User: The target is Testis specific 10, from Boreoeutheria, possibly just one domain.
Target sequence: MIKSTSEGPRRLSPSSRGTNCDVELLKTRDREELKDMLEKYERHLAEIQDNIKILTSERDKTFLLYEQAQEEIARLRREMMKSCKSPKSTTAHAILRPVETERDTAFTDLRRMTIERDSLRERLKV
Starting nanobody, numbered sequentially: EVQLVESGGGVVQPGGSLRLSCVASRITFSTSSVAWYRQTPGNQRDWLATITGSGRTIYADSVKGRFTVSRDNAKNTVYLQMNSLRPEDTALYYCRDLTWGYWGQGTLVTVSS

A model of the two together, with the target as the first chain:
């Protein structure tokens, strides 16, 4: 059972009525605080924009690595078929595995960078 | 011989939609990554989207949010759903099998009023 008391809210009201000088001081402080907040906000946005540029450049480089590895894998598979080597043989696996690893690493990095960049872009829209 | 056949191209008004299909013969798509490209006259082919054998996807910035790639392994088919089409999407569209590197012959998409 919870009892409430019916008393008016007790608060320390600001009892001061500012003189004209007090009002000007408060306005000046508020403007300086707003200016400082805006400058910090602008620096934060610039940092996000810079990070988006960096991630876009790294994503483009990683995409090129992915495409090159895919081309090499496809080429090697076709060459092995021409020479009657099975792509599943030990020698074929040893040739393909390093390039397949490079491709898989590049694809994973590409997805990670794309997700991170898109997340930063959404933060700019808010 | 391995053949990839694209279909579903046609003429559509701006803002319209088309779904392209890519059907493979003599190779199985179910473990392959497949990519979509497009080409305008006088230009290199532009990559649009890739879907991996496990179904993960990546899109070029120019089409992200408008195009969706998907696969139906039972039909040995990969799709490109194109929404909110624009005149600059007019091109010859190709699918490519990334396991063996084969290209289809392309299907033409024209976006015009």
């Amino acid at each position: 059972m919870i009892k409430s008391t019916s008393e008016g809210p007790r608060r320390l009201s600001p009892s001061s009525r500012g003189t004209n000088c007090d009002v000007e001081l408060l306005k000046t402080r508020d403007r300086e605080e707003l200016k400082d907040m805006l400058e910090k906000y602008e620096r934060h946005l610039a940092e996000i924009q810079d990070n988006i540029k960096i991630l876009t450049s790294e994503r483009d480089k990683t995409f090129l690595l992915y495409e090159q590895a895919q081309e090499e894998i496809a080429r090697l598979r076709r060459e092995m078929m021409k020479s009657c080597k099975s792509p599943k043989s030990t020698t074929a696996h040893a040739i393909l595995r390093p390039v397949e690893t490079e491709r898989d690493t590049a694809f994973t990095d590409l997805r990670r960078m794309t997700i991170e960049r898109d997340s930063l872009r959404e933060r700019l829209k808010v | 011989e391995v053949q990839l056949v694209e279909s579903g191209g046609g003429v559509v008004q701006p803002g319209g939609s088309l779904r392209l299909s890519c059907v493979a013969s003599r190779i199985t798509f179910s473990t392959s990554s497949v990519a979509w490209y497009r080409q305008t006259p006088g230009n290199q082919r532009d990559w649009l989207a890739t879907i991996t054998g496990s179904g993960r996807t990546i899109y070029a910035d120019s089409v992200k949010g408008r195009f969706t790639v998907s696969r139906d392994n039972a039909k040995n088919t990969v799709y490109l759903q194109m929404n909110s089409l624009r005149p600059e999407d007019t091109a010859l569209y190709y699918c490519r099998d990334l396991t063996w590197g084969y290209w289809g012959q392309g299907t033409l998409v024209t976006v015009s009023s």

Reply: Every structure and binding effect here is a model's prediction, with no experiment behind it.

User: The binder's L98 rests against target Q70, and its Y102 grazes target R78, both from CDR3. Tell me plainly whether L98->E with Y102->S helps or harms binding.

Reply: Harms, by the prediction, so the starting design remains the baseline. No reliable pose emerges. Glutamate may be repelled by the target's nearby E67, but neither mutation is isolated.

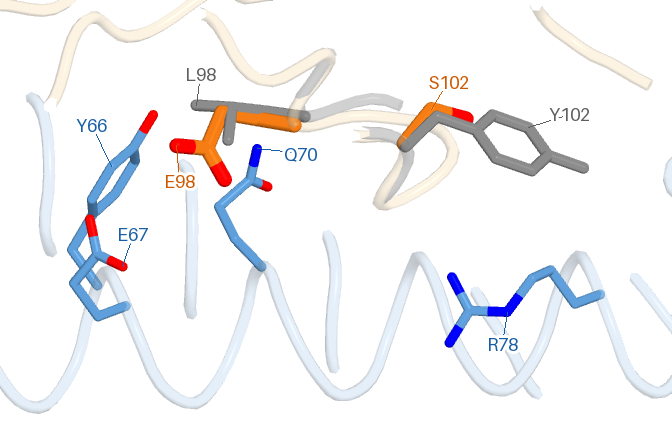
L98->E and Y102->S overlaid on the baseline pose near target E67, Q70 and R78, with old side chains gray, new ones orange and target residues blue. The close-ups each come from a single predicted structure, whose polar contacts are dashed; some don't hold up in repeat predictions, and the text doesn't count them.

User: What verdict would you give S33->T in CDR1, where serine just brushes target Q70?

Reply: Unfavourable; predicted binding goes down. The pose becomes uncertain, and such a faint original contact doesn't explain why.

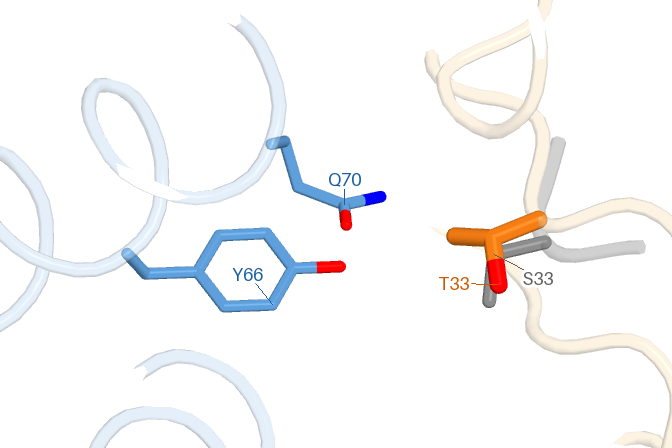
S33->T beside target Y66 and Q70.

User: In CDR2, T52 leans on target F107. In CDR3, T99 lies against target R77, with a backbone hydrogen bond. Does combining S33->T, T52->I and T99->D reduce affinity?

Reply: No, it raises predicted affinity, and this variant becomes the baseline. D99 keeps the old contacts and adds salt bridges to target R77 and R103. I52 stays against F107, T33 skims target Y66, Q70 and R103, and the binder's Y59 loses its backbone hydrogen bond to target R59. Since S33->T alone hurts, the gain probably involves the new charge pairing, the greasier residue at 52, or both.

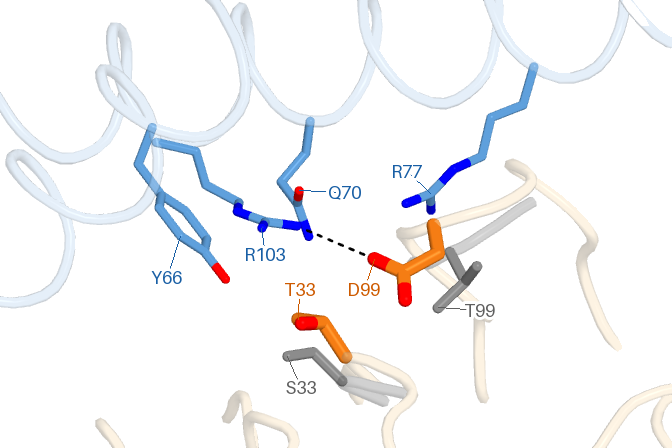
T99->D and S33->T with target Y66, Q70, R77 and R103.

User: I'm thinking about I58->V in CDR2, where isoleucine also meets target F107. Worth it?

Reply: Probably not; binding is predicted to fall. The model cannot place this variant with confidence. Valine is one carbon shorter and may leave the hydrophobic contact underfilled.

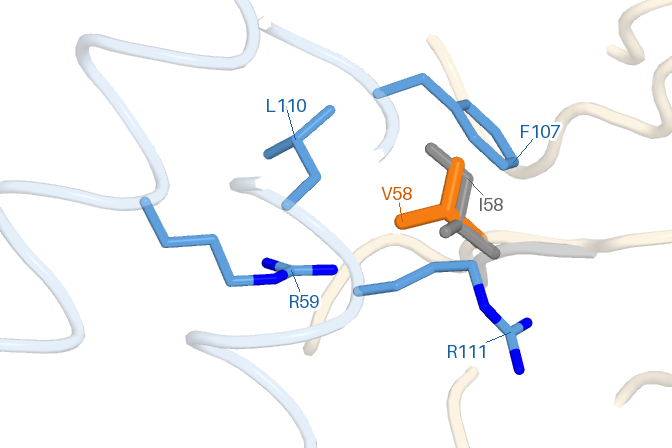
I58->V near target F107, L110 and R111.

User: The binder's Y59 grazes target R59, its R96 pairs with target E71, and its D99 bridges target R77 and R103. Do Y59->F, R96->E and D99->E together help or harm?

Reply: They harm predicted binding badly, leaving no dependable pose. Turning R96 into an acid facing E71 is a plausible cause, though the three effects can't be separated.

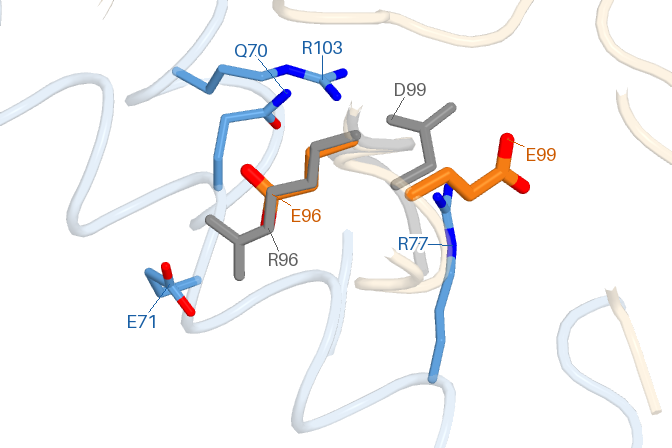
D99->E and R96->E overlaid on the baseline pose near target E71, R77 and R103.

User: What's your verdict on T33->N, L98->I and G101->R? T33 skims target Y66, Q70 and R103, L98 rests on Q70, and G101 in CDR3 brushes target A74 and R78.

Reply: Very unfavourable; computed binding drops sharply. The pose is unresolved. An arginine near R78 could be repelled, but any of the three might contribute.

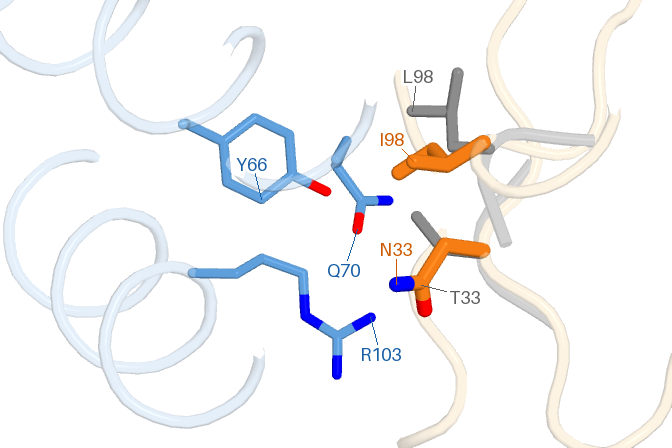
L98->I and T33->N overlaid on the baseline pose near target Y66, Q70 and R103.

User: Does L98->I alone, at that Q70 contact, reduce affinity?

Reply: Yes, the predicted loss is large. No trustworthy pose remains, so this mutation could account for the previous result. Isoleucine branches next to the backbone, which may fit this loop poorly.

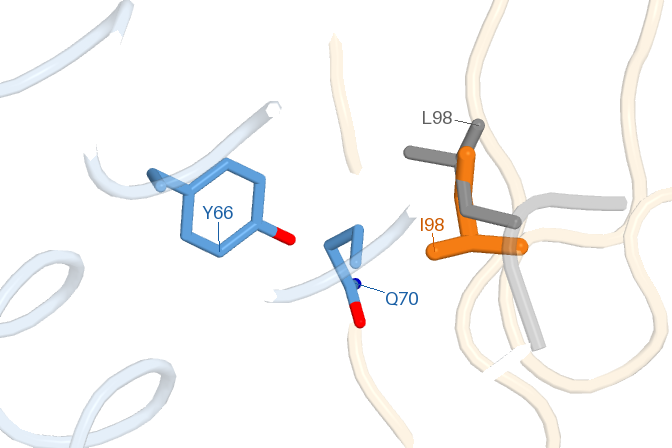
L98->I beside target Y66 and Q70.

User: How about L98->F with Y102->F, at the contacts with target Q70 and R78 respectively? Worth it?

Reply: Probably not; weaker binding is expected. The binder's placement is doubtful, leaving it unclear whether the added ring or the missing hydroxyl matters.

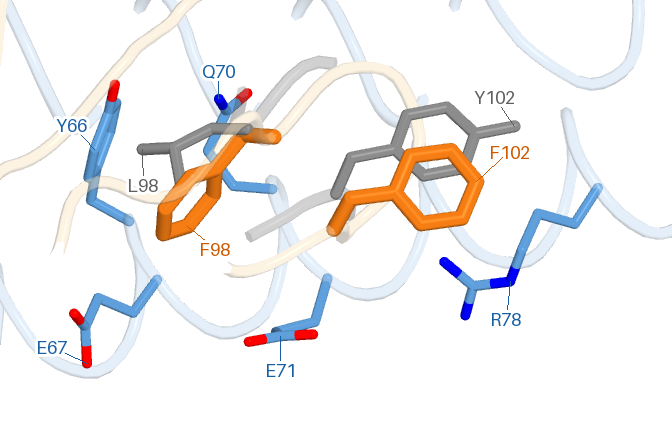
L98->F and Y102->F near target Y66, Q70 and R78.

User: R56 in CDR2 lies against target F107 and R111, close to the latter's positive charge. Does R56->G help or harm?

Reply: Neither, really, in the prediction, so the baseline stays. Glycine hardly reaches either residue, and the binder's T57 loses its backbone hydrogen bond to R111. Relief from repulsion may offset the lost contacts.

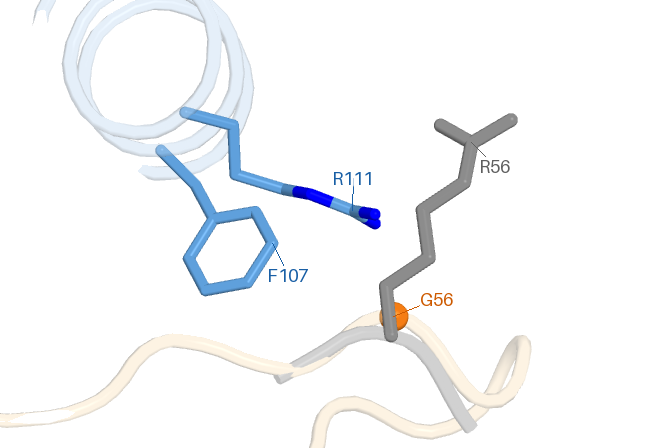
R56->G beside target F107 and R111.

User: What verdict does L98->F get by itself, replacing the leucine against target Q70?

Reply: Unfavourable; modelled binding declines. Again there is no convincing pose. A rigid, bulky ring may suit this largely polar patch poorly.

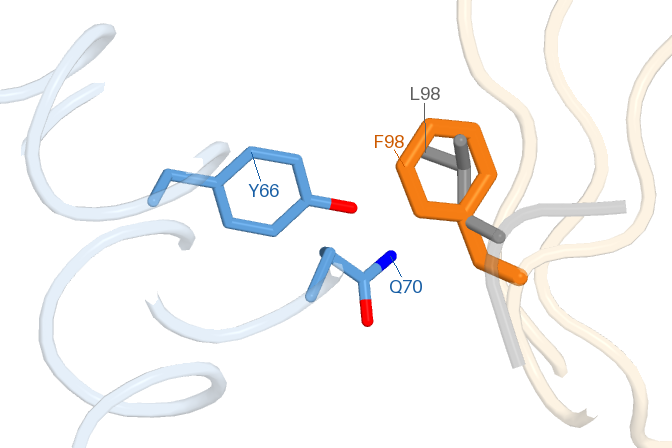
L98->F beside target Y66 and Q70.

User: Do T33->E, D99->K and G101->W reduce affinity? T33 and G101 touch the target only lightly, while D99 pairs with its R77 and R103.

Reply: Yes, predicted affinity falls steeply. The pose can't be trusted. Lysine would put a positive charge between two target arginines, although the other mutations may also hurt.

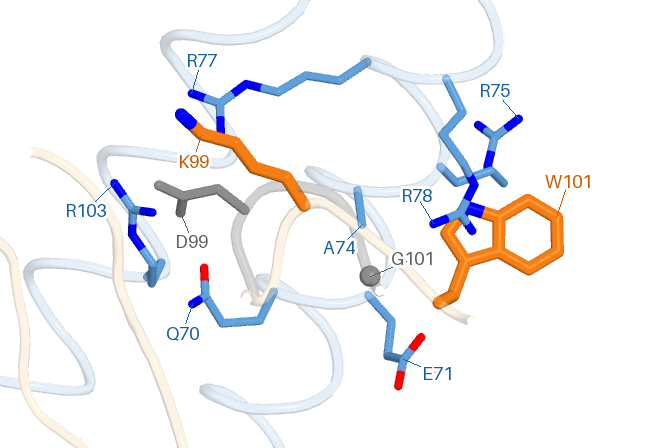
G101->W and D99->K overlaid on the baseline pose near target A74, R77, R78 and R103.

User: Is D99->G alone worth it, at that same pair of arginines?

Reply: No; a large fall in binding is predicted. The model finds no settled pose. Glycine removes the salt bridges and may loosen the loop, suggesting that the acid is an anchor.

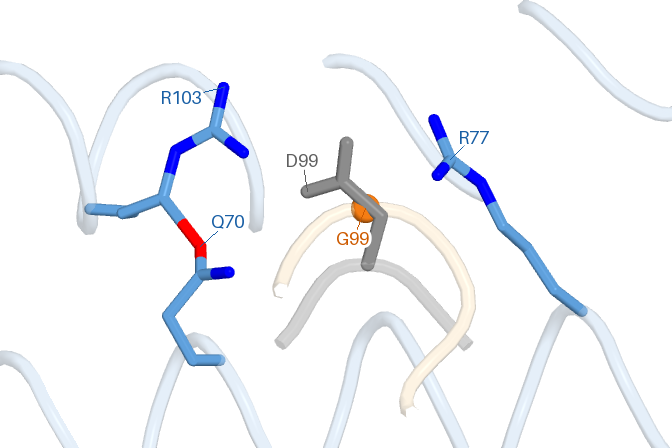
D99->G near target Q70, R77 and R103.

User: V34 in CDR1 has no steady contact with the target. Tell me plainly whether V34->M helps or harms.

Reply: Helps, according to the model, and it joins the baseline. M34 has no steady contact either, but the binder's Y59 regains its backbone hydrogen bond to target R59. The effect is presumably indirect, perhaps through the nanobody's internal packing.

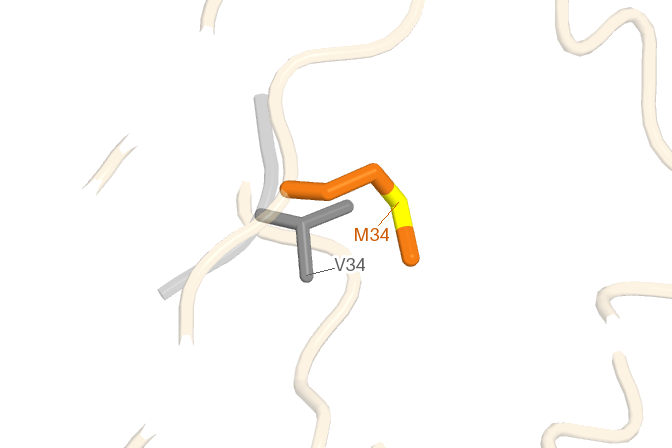
V34->M, with no target residue close enough to draw.

User: What's the verdict on I52->L, where isoleucine sits against target F107?

Reply: Strongly unfavourable; predicted binding goes far down. Leucine still lies against F107, so the contacts don't explain the loss. Side-chain shape may matter beyond hydrophobicity.

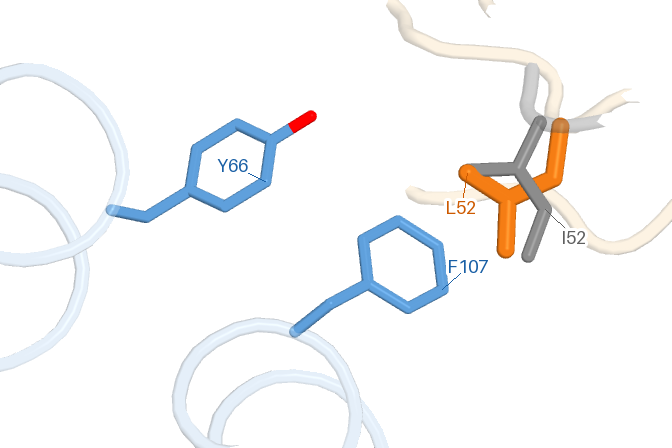
I52->L beside target Y66 and F107.

User: Does L98->K, replacing the leucine on target Q70, reduce affinity?

Reply: No, computed affinity rises, and K98 enters the baseline. It keeps the Q70 contact, adds a backbone hydrogen bond there, and forms salt bridges with target E67 and E71. The binder's I58 gains contact with target F63, while its Y59 again loses the bond to R59. A flexible, positive side chain probably suits this acidic patch in a way the acidic and hydrophobic replacements cannot.

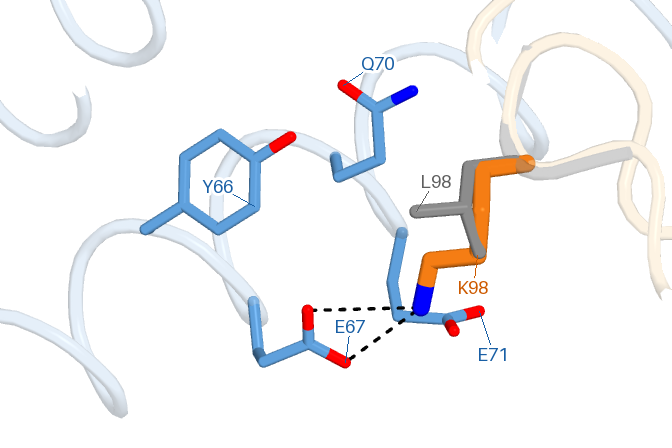
L98->K with target Y66, E67, Q70 and E71.

User: D99 now hydrogen-bonds to target Q70 and pairs with target R77. Is D99->E worth it?

Reply: Not for binding; little change is expected, so D99 stays. E99 lies along R77, makes a backbone hydrogen bond to it, and bridges both R77 and R103. However, the Q70 hydrogen bonds from binder positions 98 and 99 disappear. The trade seems even, suggesting that either acid serves.

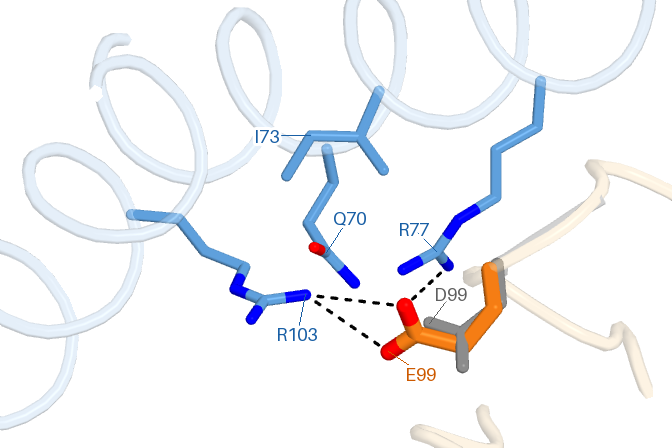
D99->E near target Q70, R77 and R103.

User: R56 lies against target F107 and R111. W100 in CDR3 covers target R77, M81 and P87, with a backbone hydrogen bond to R78. Do R56->K and W100->Y help or harm?

Reply: They help predicted binding, and both are kept. K56 holds both contacts without bringing its charge so close to R111. Y100 retains everything except P87. Eased repulsion or a better-fitting ring could be responsible, but neither mutation is isolated.

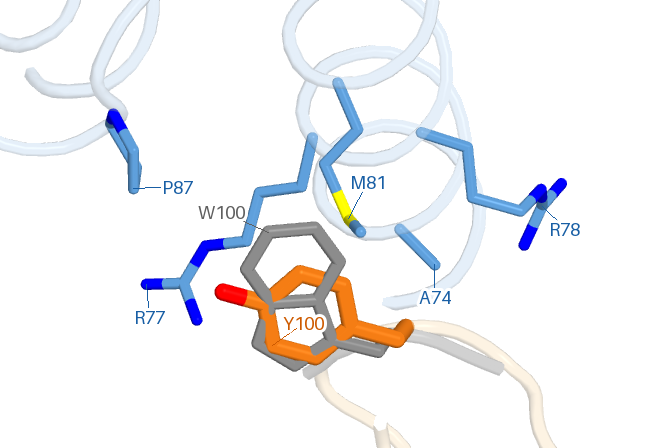
W100->Y with target R77, R78, M81 and P87.

User: Which design is best overall?

Reply: That last variant, which is predicted to bind far better than the start, with a confidently modelled interface. It carries S33->T, V34->M, T52->I, R56->K, L98->K, T99->D and W100->Y.

Final sequence: EVQLVESGGGVVQPGGSLRLSCVASRITFSTSTMAWYRQTPGNQRDWLATIIGSGKTIYADSVKGRFTVSRDNAKNTVYLQMNSLRPEDTALYYCRDKDYGYWGQGTLVTVSS

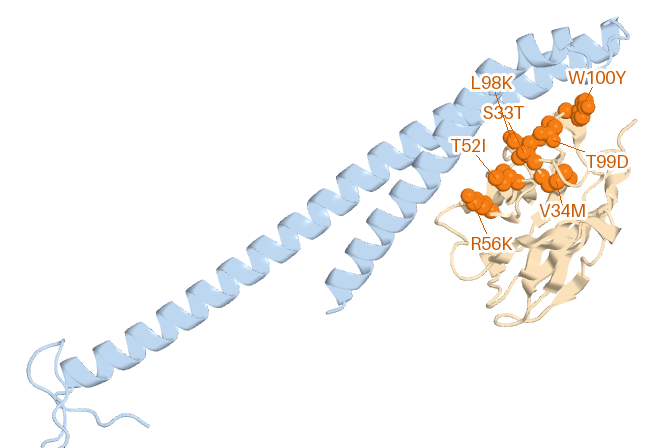
The final complex, with the target pale blue, the binder pale orange and the side chains that differ from the start as orange spheres.

User: What does this target want from a binder?

Reply: The predictions favor matched charges in CDR3: R96 and K98 facing the target's E71 and E67, and an acid at 99 facing its R77. Beside them, the aromatic Y100 covers target R77 and M81.

They also favor well-fitted hydrophobic residues, with I52 on target F107 and I58 among target F63, Y66, F107 and L110. In the framework, W47 meets target F63, while D61 and K64 pair with target R117 and D118 respectively, though none of these three is varied. Methionine is preferred to valine at binder position 34, and position 56 is fairly tolerant.

The predictions argue against leucine at 52, valine at 58, isoleucine or phenylalanine at 98, and glycine at 99. Reversing the charges at 96 or 99 also looks risky, although that evidence comes only from combined mutations.